The binder covered one face of a MoaD/ThiS family protein from Actinomycetes: a largely hydrophobic stretch of β-sheet, a loop near the N-terminus, a polar helical patch and the tail that ends in two glycines. The binder itself was an antibody Fv.

Target: MPHLIVPGSWHNVTSGKVRSELPAANLRELLDTFVRSHPEAGYRLYSPAGELLPYHLFLVDGEQVPRTTPADDVELAPGSRVEIIAPLAGG

Starting design: VH: QVQLVQSGAEVKKPGASVKVSCKAFGYNFTRSIIHWVRQAPGQGLEWVGWIIIKINKTNYAQKFQGRVTMTRDTSISTAYMELSRLRSDDTAVYYCARTDIIDDTDMIWGQGTMVTVSS VL: DIQMTQSPSSVSASVGDRVTIACRASESIYDDLNWYQQRPGKAPQLLIYAANFLASGVPSRFSGSGSGTDFTLTINSLQPEDFATYYCQQSYGEQMTFGGGTKLEIK

Predicted complex (target, then binder):
Amino acid sequence: MPHLIVPGSWHNVTSGKVRSELPAANLRELLDTFVRSHPEAGYRLYSPAGELLPYHLFLVDGEQVPRTTPADDVELAPGSRVEIIAPLAGG
Amino acid sequence: QVQLVQSGAEVKKPGASVKVSCKAFGYNFTRSIIHWVRQAPGQGLEWVGWIIIKINKTNYAQKFQGRVTMTRDTSISTAYMELSRLRSDDTAVYYCARTDIIDDTDMIWGQGTMVTVSS
Amino acid sequence: DIQMTQSPSSVSASVGDRVTIACRASESIYDDLNWYQQRPGKAPQLLIYAANFLASGVPSRFSGSGSGTDFTLTINSLQPEDFATYYCQQSYGEQMTFGGGTKLEIK
Repeated sequence: MPHLIVPGSWHNVTSGKVRSELPAANLRELLDTFVRSHPEAGYRLYSPAGELLPYHLFLVDGEQVPRTTPADDVELAPGSRVEIIAPLAGG
Repeated sequence: QVQLVQSGAEVKKPGASVKVSCKAFGYNFTRSIIHWVRQAPGQGLEWVGWIIIKINKTNYAQKFQGRVTMTRDTSISTAYMELSRLRSDDTAVYYCARTDIIDDTDMIWGQGTMVTVSS
Repeated sequence: DIQMTQSPSSVSASVGDRVTIACRASESIYDDLNWYQQRPGKAPQLLIYAANFLASGVPSRFSGSGSGTDFTLTINSLQPEDFATYYCQQSYGEQMTFGGGTKLEIK
């Protein structure tokens, strides 16, 4: 199963679990499955209309997903590592 | 020991450019997000932007768009912020700060770089 | 841009006091609110993330609360080292913004 790795700052959303193994064939399916398990993640990932928000960056096996590639088209292999990058501003 | 060391104070004239460096020690530099924040004398904090080192992706505050460039040299674990067309209200201490791309709750700050813009 | 308003702009308190600092966002930022501490002459340090979680090494006398638009930072049993300026900062929008700061002075 693919692995989803979320920022440590999402502690409240995931009850501190930064890594999840989730059944998915593509990035959209992975994110949808994650939100079903963690509904609080919905506002971080999706607009009210259900569209993926553009704020986050995704790495799949260490490579950036181009923003122009639909999430449905980002295929995942068994054991793929998907990282969400949501930069925290310094201050 | 983990730390960020910034370049020294700079005095510039209006219209010039300044490039501040931020060298990382004891980190996996390529897994870093480097944030740039400034503070005018006696004033609050102002976000300038960030750079994700691994993918060379930048995001700049709208106020600085077109005047700021953030770069890095991974061979020497150093990030840079260049601000052009300086004016007197750019006088500030410029800080860099580092988080990991995932473990973003452990933030380390540089010592700050005073940039003074005066005619 | 999402505007962040802090109040009060300054507060004087004694060691051992309980101090509360408020931060209001111009629109909902959910729990995407950070607090920073800046001691005189020093760089800022992350104090609280995601509205109410303590950053590494931060004493338990600090706490954060709130969600949506209204947030507070509370210091229980104020210590001399807590004499500093405190900033809130939202990380919900693409354009990250800070509050104006609250200076905590010792009486």

All structures and effects on binding described here were computed, not measured. Binder residues carry H: or L: for the heavy or light chain, and target residues have no prefix. Numbering is sequential along each chain. Each round was built on, and compared with, the best design so far, called the template.

## Round 1: H:His35 and H:Ile55

The predicted effect of H:H35I with H:I55S on binding was strongly unfavorable. H:His35 had rested against Leu88 and Ala89 in the target's tail, and H:Ile55 against Gln64. The variant could not be placed reliably on the target, so there were no new contacts to interpret, and neither edit could be singled out.

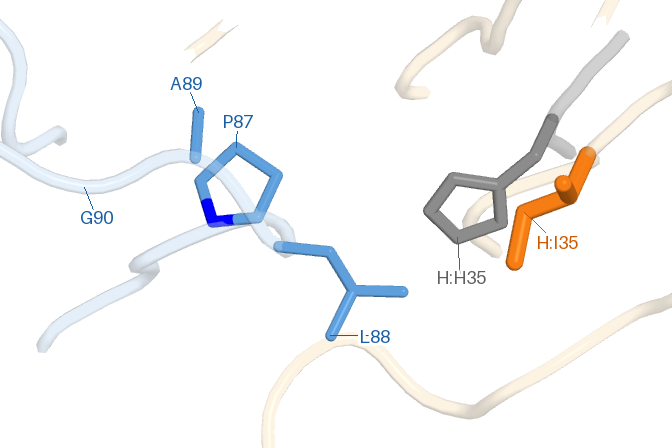
H:H35I beside Pro87 through Gly90, with the old side chain gray, the new one orange and target residues blue. Throughout, dashed lines are the polar contacts of just the one model drawn; a bond that most other predictions lack is treated as absent in the text.

## Round 2: H:Thr105 and L:Phe53

For H:T105L with L:F53N, the predicted outcome was a gain of affinity. H:Leu105 reached Gly8 as well as Ser9. L:Phe53 had lain against His11 and Asn12; the asparagine kept the His11 contact and hydrogen-bonded to Asn12, as its neighbor L:Asn52 now also did. An amide plausibly suited this polar patch better than a ring, though the edits were not separated. Both entered the template.

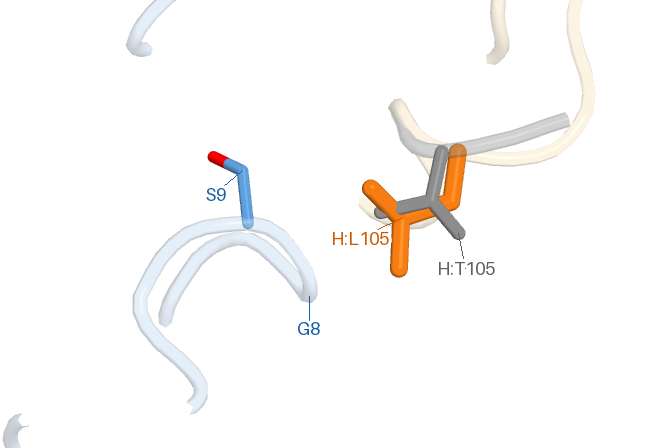
H:T105L with target residues Gly8 and Ser9.

## Round 3: H:Ile101 and H:Asp104

With H:I101V and H:D104A, predicted binding weakened sharply. In CDR-H3, H:Ile101 had touched Ile85, while H:Asp104 hydrogen-bonded to the Gly8 and Ser9 backbone and the Ser9 side chain. A methyl group cannot make those bonds, which offered a possible explanation, but the variant gave no dependable complex to inspect.

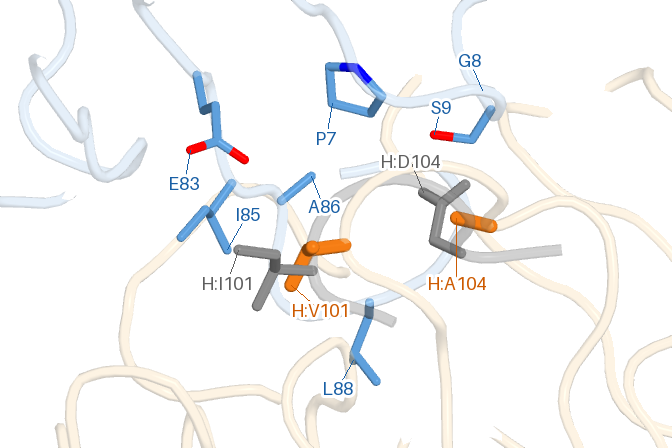
H:D104A and H:I101V near target residues Gly8, Ser9 and Ile85.

## Round 4: H:Ile52 and H:Asp104

The computed effect of H:I52W with H:D104L was highly unfavorable to binding. H:Ile52 had only grazed Leu57, Ile85 and Pro87. Tryptophan may have been too large there, and leucine could not supply the aspartate's hydrogen bonds to Gly8 and Ser9. With no trustworthy arrangement of the partners, both ideas remained conjecture.

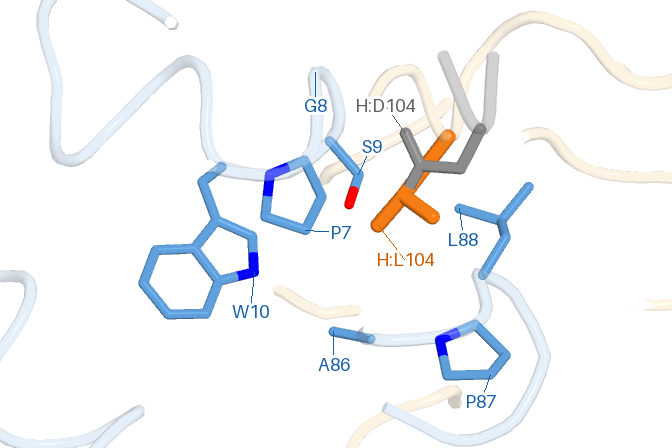
H:D104L, laid onto the template's pose, near target residues Gly8, Ser9 and Leu88.

## Round 5: H:Leu105 and L:Gln95

For H:L105T with L:Q95S, the prediction was higher affinity. The restored threonine touched Gly8 and Ser9 as leucine had, and neither residue at L:95 made a lasting target contact. L:Asp31 even lost its hydrogen bond to Tyr43, so the contacts did not explain the gain. Both edits were carried forward.

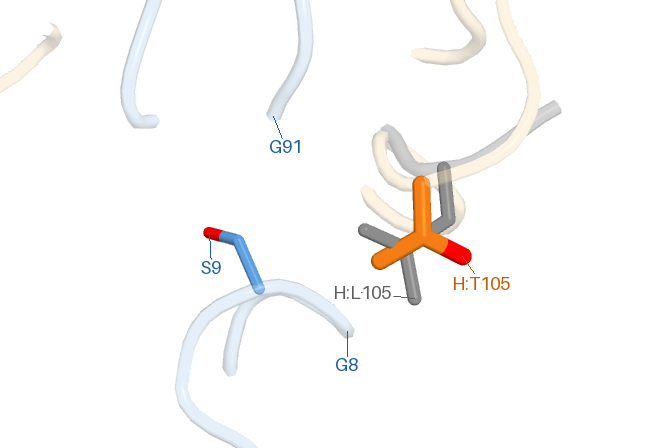
H:L105T with target residues Gly8, Ser9 and Gly91.

## Round 6: H:Ile101 and L:Ser95

With H:I101E and L:S95T, modelled binding weakened. H:Glu101 still met Ile85, and L:Thr95 brushed Leu88. H:His35 gained a hydrogen bond to the Pro87 backbone, but H:Lys54 left Leu59 and H:Ile102 left Glu83. A carboxylate was probably a poor partner for this hydrophobic part of the sheet.

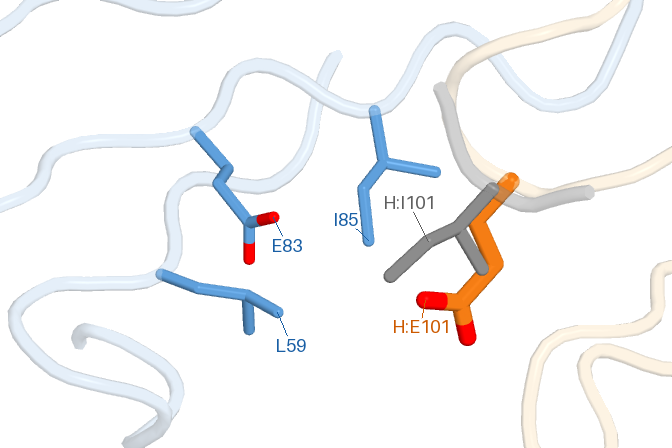
H:I101E with target residues Leu59, Glu83 and Ile85.

## Round 7: H:Ile101 and L:Asn52

The expected effect of H:I101V with L:N52E on binding was unfavorable. Valine kept the Ile85 contact, although H:Lys54 again lost Leu59. L:Glu52 only skimmed Asn12, where asparagine had made a hydrogen bond. Either the smaller hydrophobic side chain or the missing bond could have been responsible.

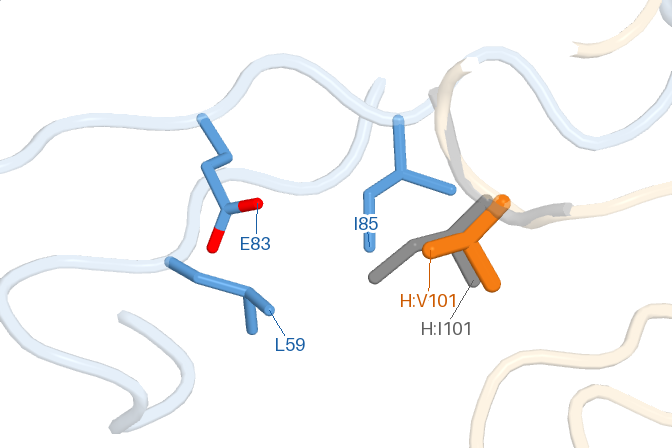
H:I101V with target residues Leu59, Glu83 and Ile85.

## Round 8: H:Arg31 and H:Ile102

For H:R31K with H:I102R, the predicted outcome was a loss of affinity. The salt bridge to Glu83 passed from H:31 to H:Arg102, leaving H:Lys31 without a stable partner. H:Arg102 kept the backbone bond to Gly8, but gave up isoleucine's packing against Ile5 and came close to Arg19 and Arg81, which probably repelled it. Contacts with Leu59 and Ala89 were also disturbed.

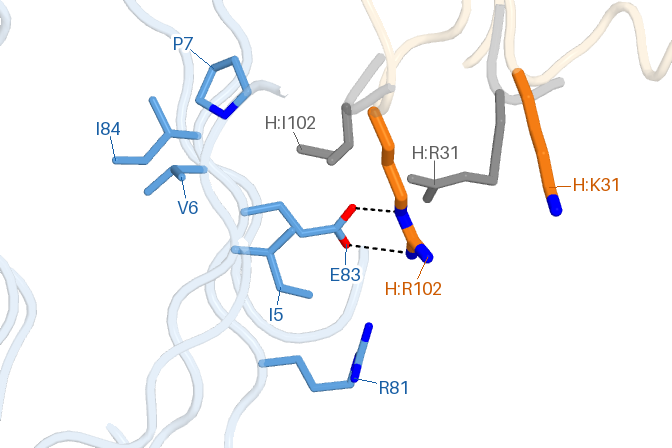
H:I102R and H:R31K near target residues Ile5, Arg81 and Glu83.

## Round 9: H:Ile52 and H:Ile55

With H:I52V and H:I55V, predicted binding improved. H:Val52 lay against Leu57 and Ile85, where isoleucine had met Pro87, and H:Val55 retained Gln64. At the tail, L:Ser91 and L:Tyr92 gained backbone hydrogen bonds to Ala89 and Gly90, while H:His35 and L:Met96 released Ala89. A slimmer CDR-H2 may have let the Fv settle better on the sheet. Both valines joined the template.

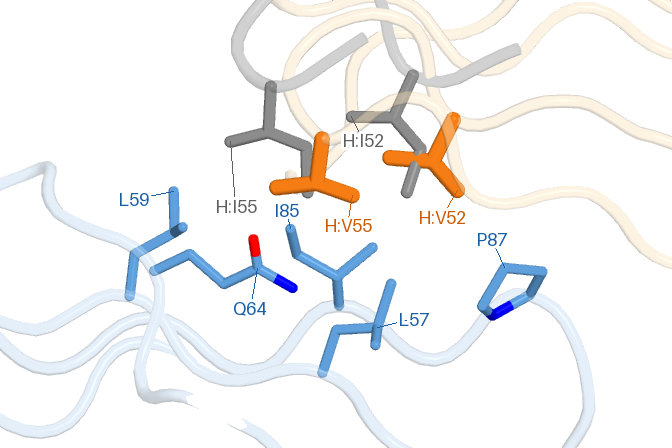
H:I52V and H:I55V with target residues Leu57, Gln64, Ile85 and Pro87.

## Round 10: L:Asp32

The predicted effect of L:D32I on binding was roughly neutral. A salt bridge to Arg44 gave way to packing against Tyr43 and Arg44. L:Ser91 and L:Tyr92 lost their backbone bonds to Ala89 and Gly90, and L:Ser91 engaged Leu88 instead. The exchanges apparently balanced, and the template kept its aspartate.

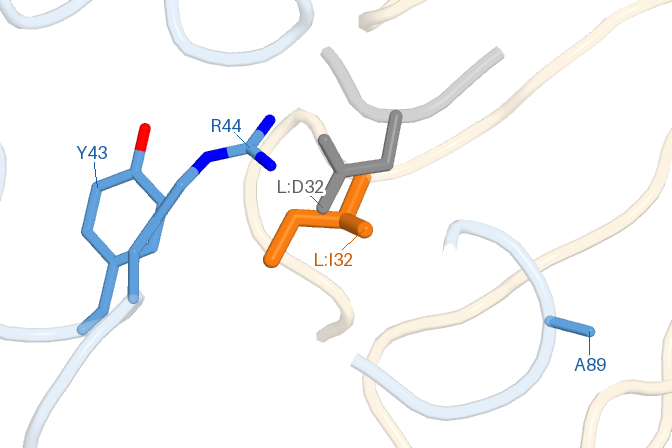
L:D32I with target residues Tyr43, Arg44 and Ala89.

## Round 11: L:Ser91

For L:S91G, the computed outcome was a gain of affinity. Glycine made only glancing contact with Leu88 and Ala89, and the backbone bonds from L:91 and L:92 disappeared. However, H:Trp47 and H:Trp50 now pressed against Leu88, H:His35 hydrogen-bonded to the Pro87 backbone, and H:Lys57 no longer sat near the like-charged Arg67. Removing the side chain seemed to let the tail fit better against the heavy chain. The edit was kept.

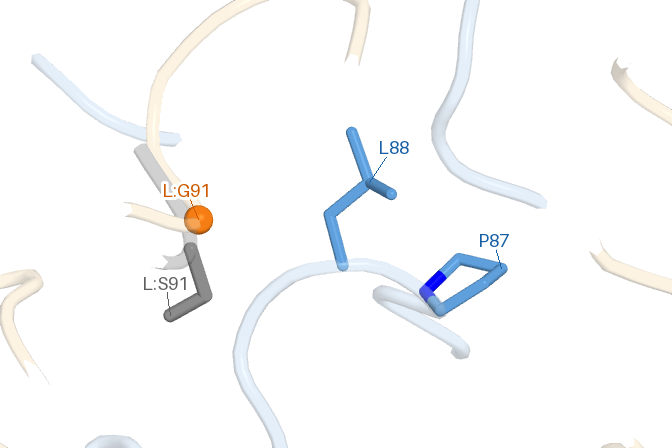
L:S91G with target residues Pro87 and Leu88.

## Round 12: H:Lys54 and L:Asp31

With H:K54L and L:D31W, binding was predicted to weaken. H:Lys54 had lain along Leu59 and Gly62, whereas leucine scarcely reached Leu59. L:Trp31 covered Asn12, Val13 and Tyr43 but forfeited the hydrogen bond to Asn12 and the salt bridge to Arg44. H:Met107 also lost its backbone bond to the target's Gly91. Extra packing around Tyr43 apparently could not repay these losses.

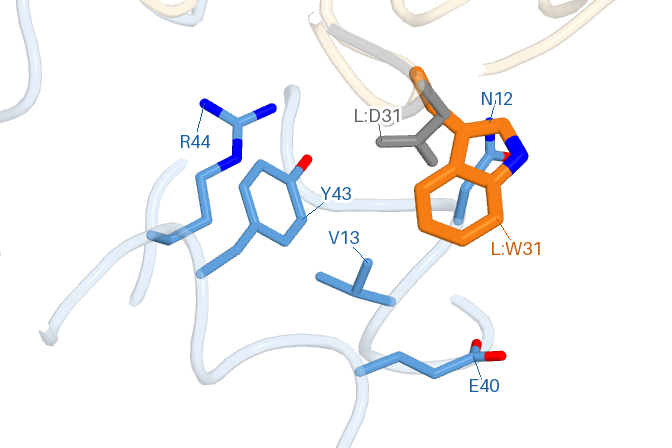
L:D31W with target residues Asn12, Val13, Tyr43 and Arg44.

## Round 13: H:Asp104 and L:Asp32

The modelled effect of H:D104I with L:D32E on binding was strongly unfavorable. In this template H:Asp104 linked two parts of the target, bonding to Gly8 and Ser9 and, through its backbone, to the terminal Gly91. Isoleucine merely rested on Ser9. L:Glu32 formed a salt bridge with Arg44, which the aspartate by then hardly touched, but the lost hydrogen bonds probably mattered more.

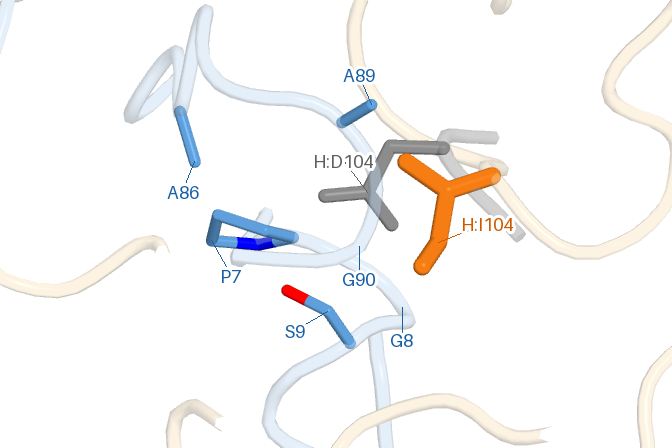
H:D104I with target residues Gly8, Ser9, Ala89 and Gly90.

## Round 14: H:Asp104 and L:Tyr92

For H:D104Y with L:Y92M, the prediction was a large loss of affinity. H:Tyr104 contacted Ser9 and Ala89 without any of the aspartate's hydrogen bonds, and H:Met107 let go of the target's Gly91. L:92 only traded a faint contact with Tyr43 for one with Leu88, making the heavy-chain edit the likelier cause.

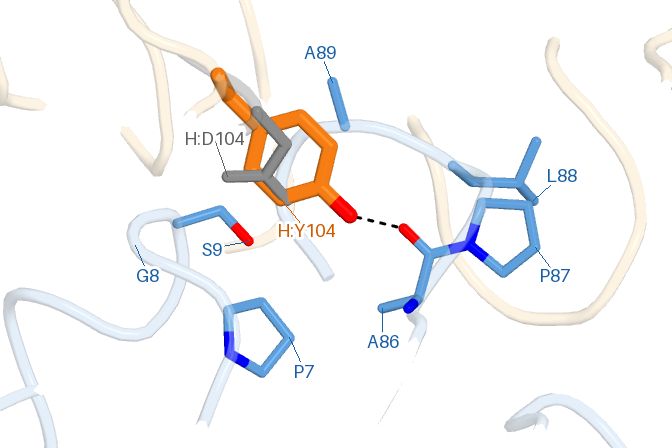
H:D104Y with target residues Gly8, Ser9, Leu88 and Ala89.

## Round 15: H:Ile102 and L:Glu94

With H:I102Y and L:E94Q, computed binding weakened greatly. Tyrosine preserved the contacts with Ile5, Gly8 and Glu83 and added a hydrogen bond to Glu83, whose salt bridge moved from H:Arg31 to H:Lys54. L:Gln94 loosened its contact with Tyr55, H:Val55 left Gln64, and H:Lys57 approached Arg67 again. The ring may have crowded the site, but the contacts did not clearly explain so large a drop.

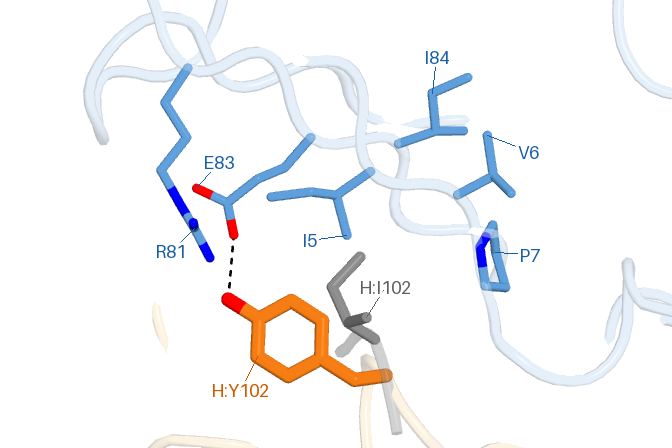
H:I102Y with target residues Ile5, Arg81 and Glu83.

## Round 16: H:Trp50 and L:Tyr92

The expected effect of H:W50F with L:Y92M on binding was close to nil. Phenylalanine covered Pro87 and Leu88 as tryptophan had, suggesting that a smaller ring sufficed. L:Met92 gave up only a marginal contact with Tyr43, and H:Val52 slipped off Ile85. The template stayed as it was.

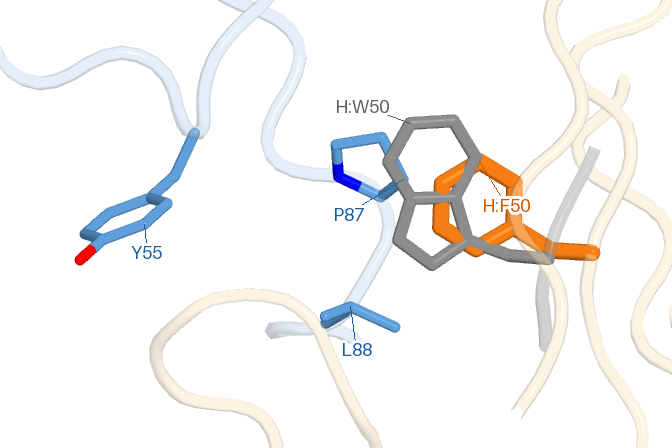
H:W50F with target residues Tyr55, Pro87 and Leu88.

## Round 17: H:Asp104

For H:D104L alone, the predicted outcome was a large loss of affinity. Leucine touched Ser9 and Leu88, but the hydrogen bonds to Gly8, Ser9 and Gly91 vanished. The binder shifted, with H:Trp47 and H:Trp50 leaving Leu88 for Ala89. Since leucine is branched much like aspartate, this single edit pointed to the carboxylate as the important feature.

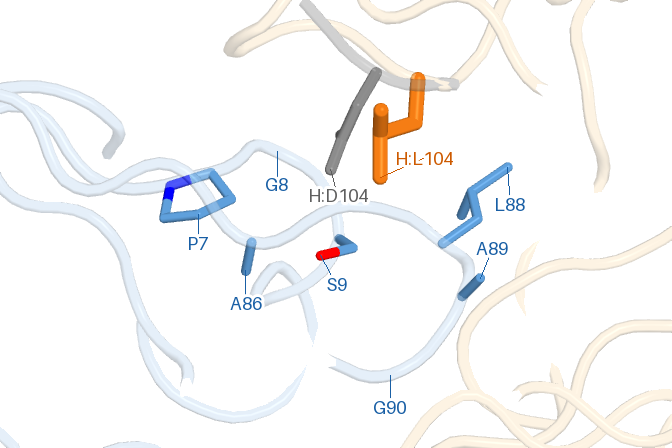
H:D104L with target residues Gly8, Ser9, Leu88 and Ala89.

## What the predictions favored

The best design came from round 11 and ranked far above the start in predicted binding. It carried H:I52V, H:I55V, L:F53N, L:S91G and L:Q95S, and its interface was modelled with confidence.

Final design: VH: QVQLVQSGAEVKKPGASVKVSCKAFGYNFTRSIIHWVRQAPGQGLEWVGWIVIKVNKTNYAQKFQGRVTMTRDTSISTAYMELSRLRSDDTAVYYCARTDIIDDTDMIWGQGTMVTVSS VL: DIQMTQSPSSVSASVGDRVTIACRASESIYDDLNWYQQRPGKAPQLLIYAANNLASGVPSRFSGSGSGTDFTLTINSLQPEDFATYYCQQGYGESMTFGGGTKLEIK

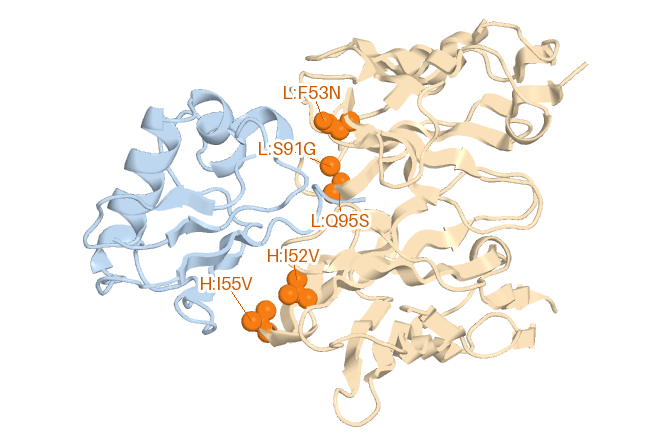
The final complex, with the target pale blue, the binder pale orange and side chains that differ from the start as orange spheres.

Above all, the predictions favored aspartate at H:104, hydrogen-bonded to the Gly8–Ser9 loop beside the target's C-terminus. Every variant with alanine, leucine, isoleucine or tyrosine there fared far worse. Over the sheet they favored modest aliphatic side chains: isoleucines at H:101 and H:102 and valines at H:52 and H:55, with H:Arg31 pairing with Glu83. Variants that put charge or a large ring among those aliphatic positions lost ground, though each carried a second edit.

The tail appeared to need room and an aromatic surface. Glycine at L:91, the only edit to improve predicted binding when tried alone, accompanied packing of Leu88 against H:Trp47 and H:Trp50 and a bond from H:His35 to the Pro87 backbone. Phenylalanine seemed acceptable at H:50.

On the helical patch, the predictions favored polar partners: asparagines at L:52 and L:53 for Asn12, and aspartate at L:31 for Asn12 and Arg44, while L:32 tolerated isoleucine. They argued against trading the hydrogen bonds of H:Asp104, and probably those of L:Asp31, for more hydrophobic bulk.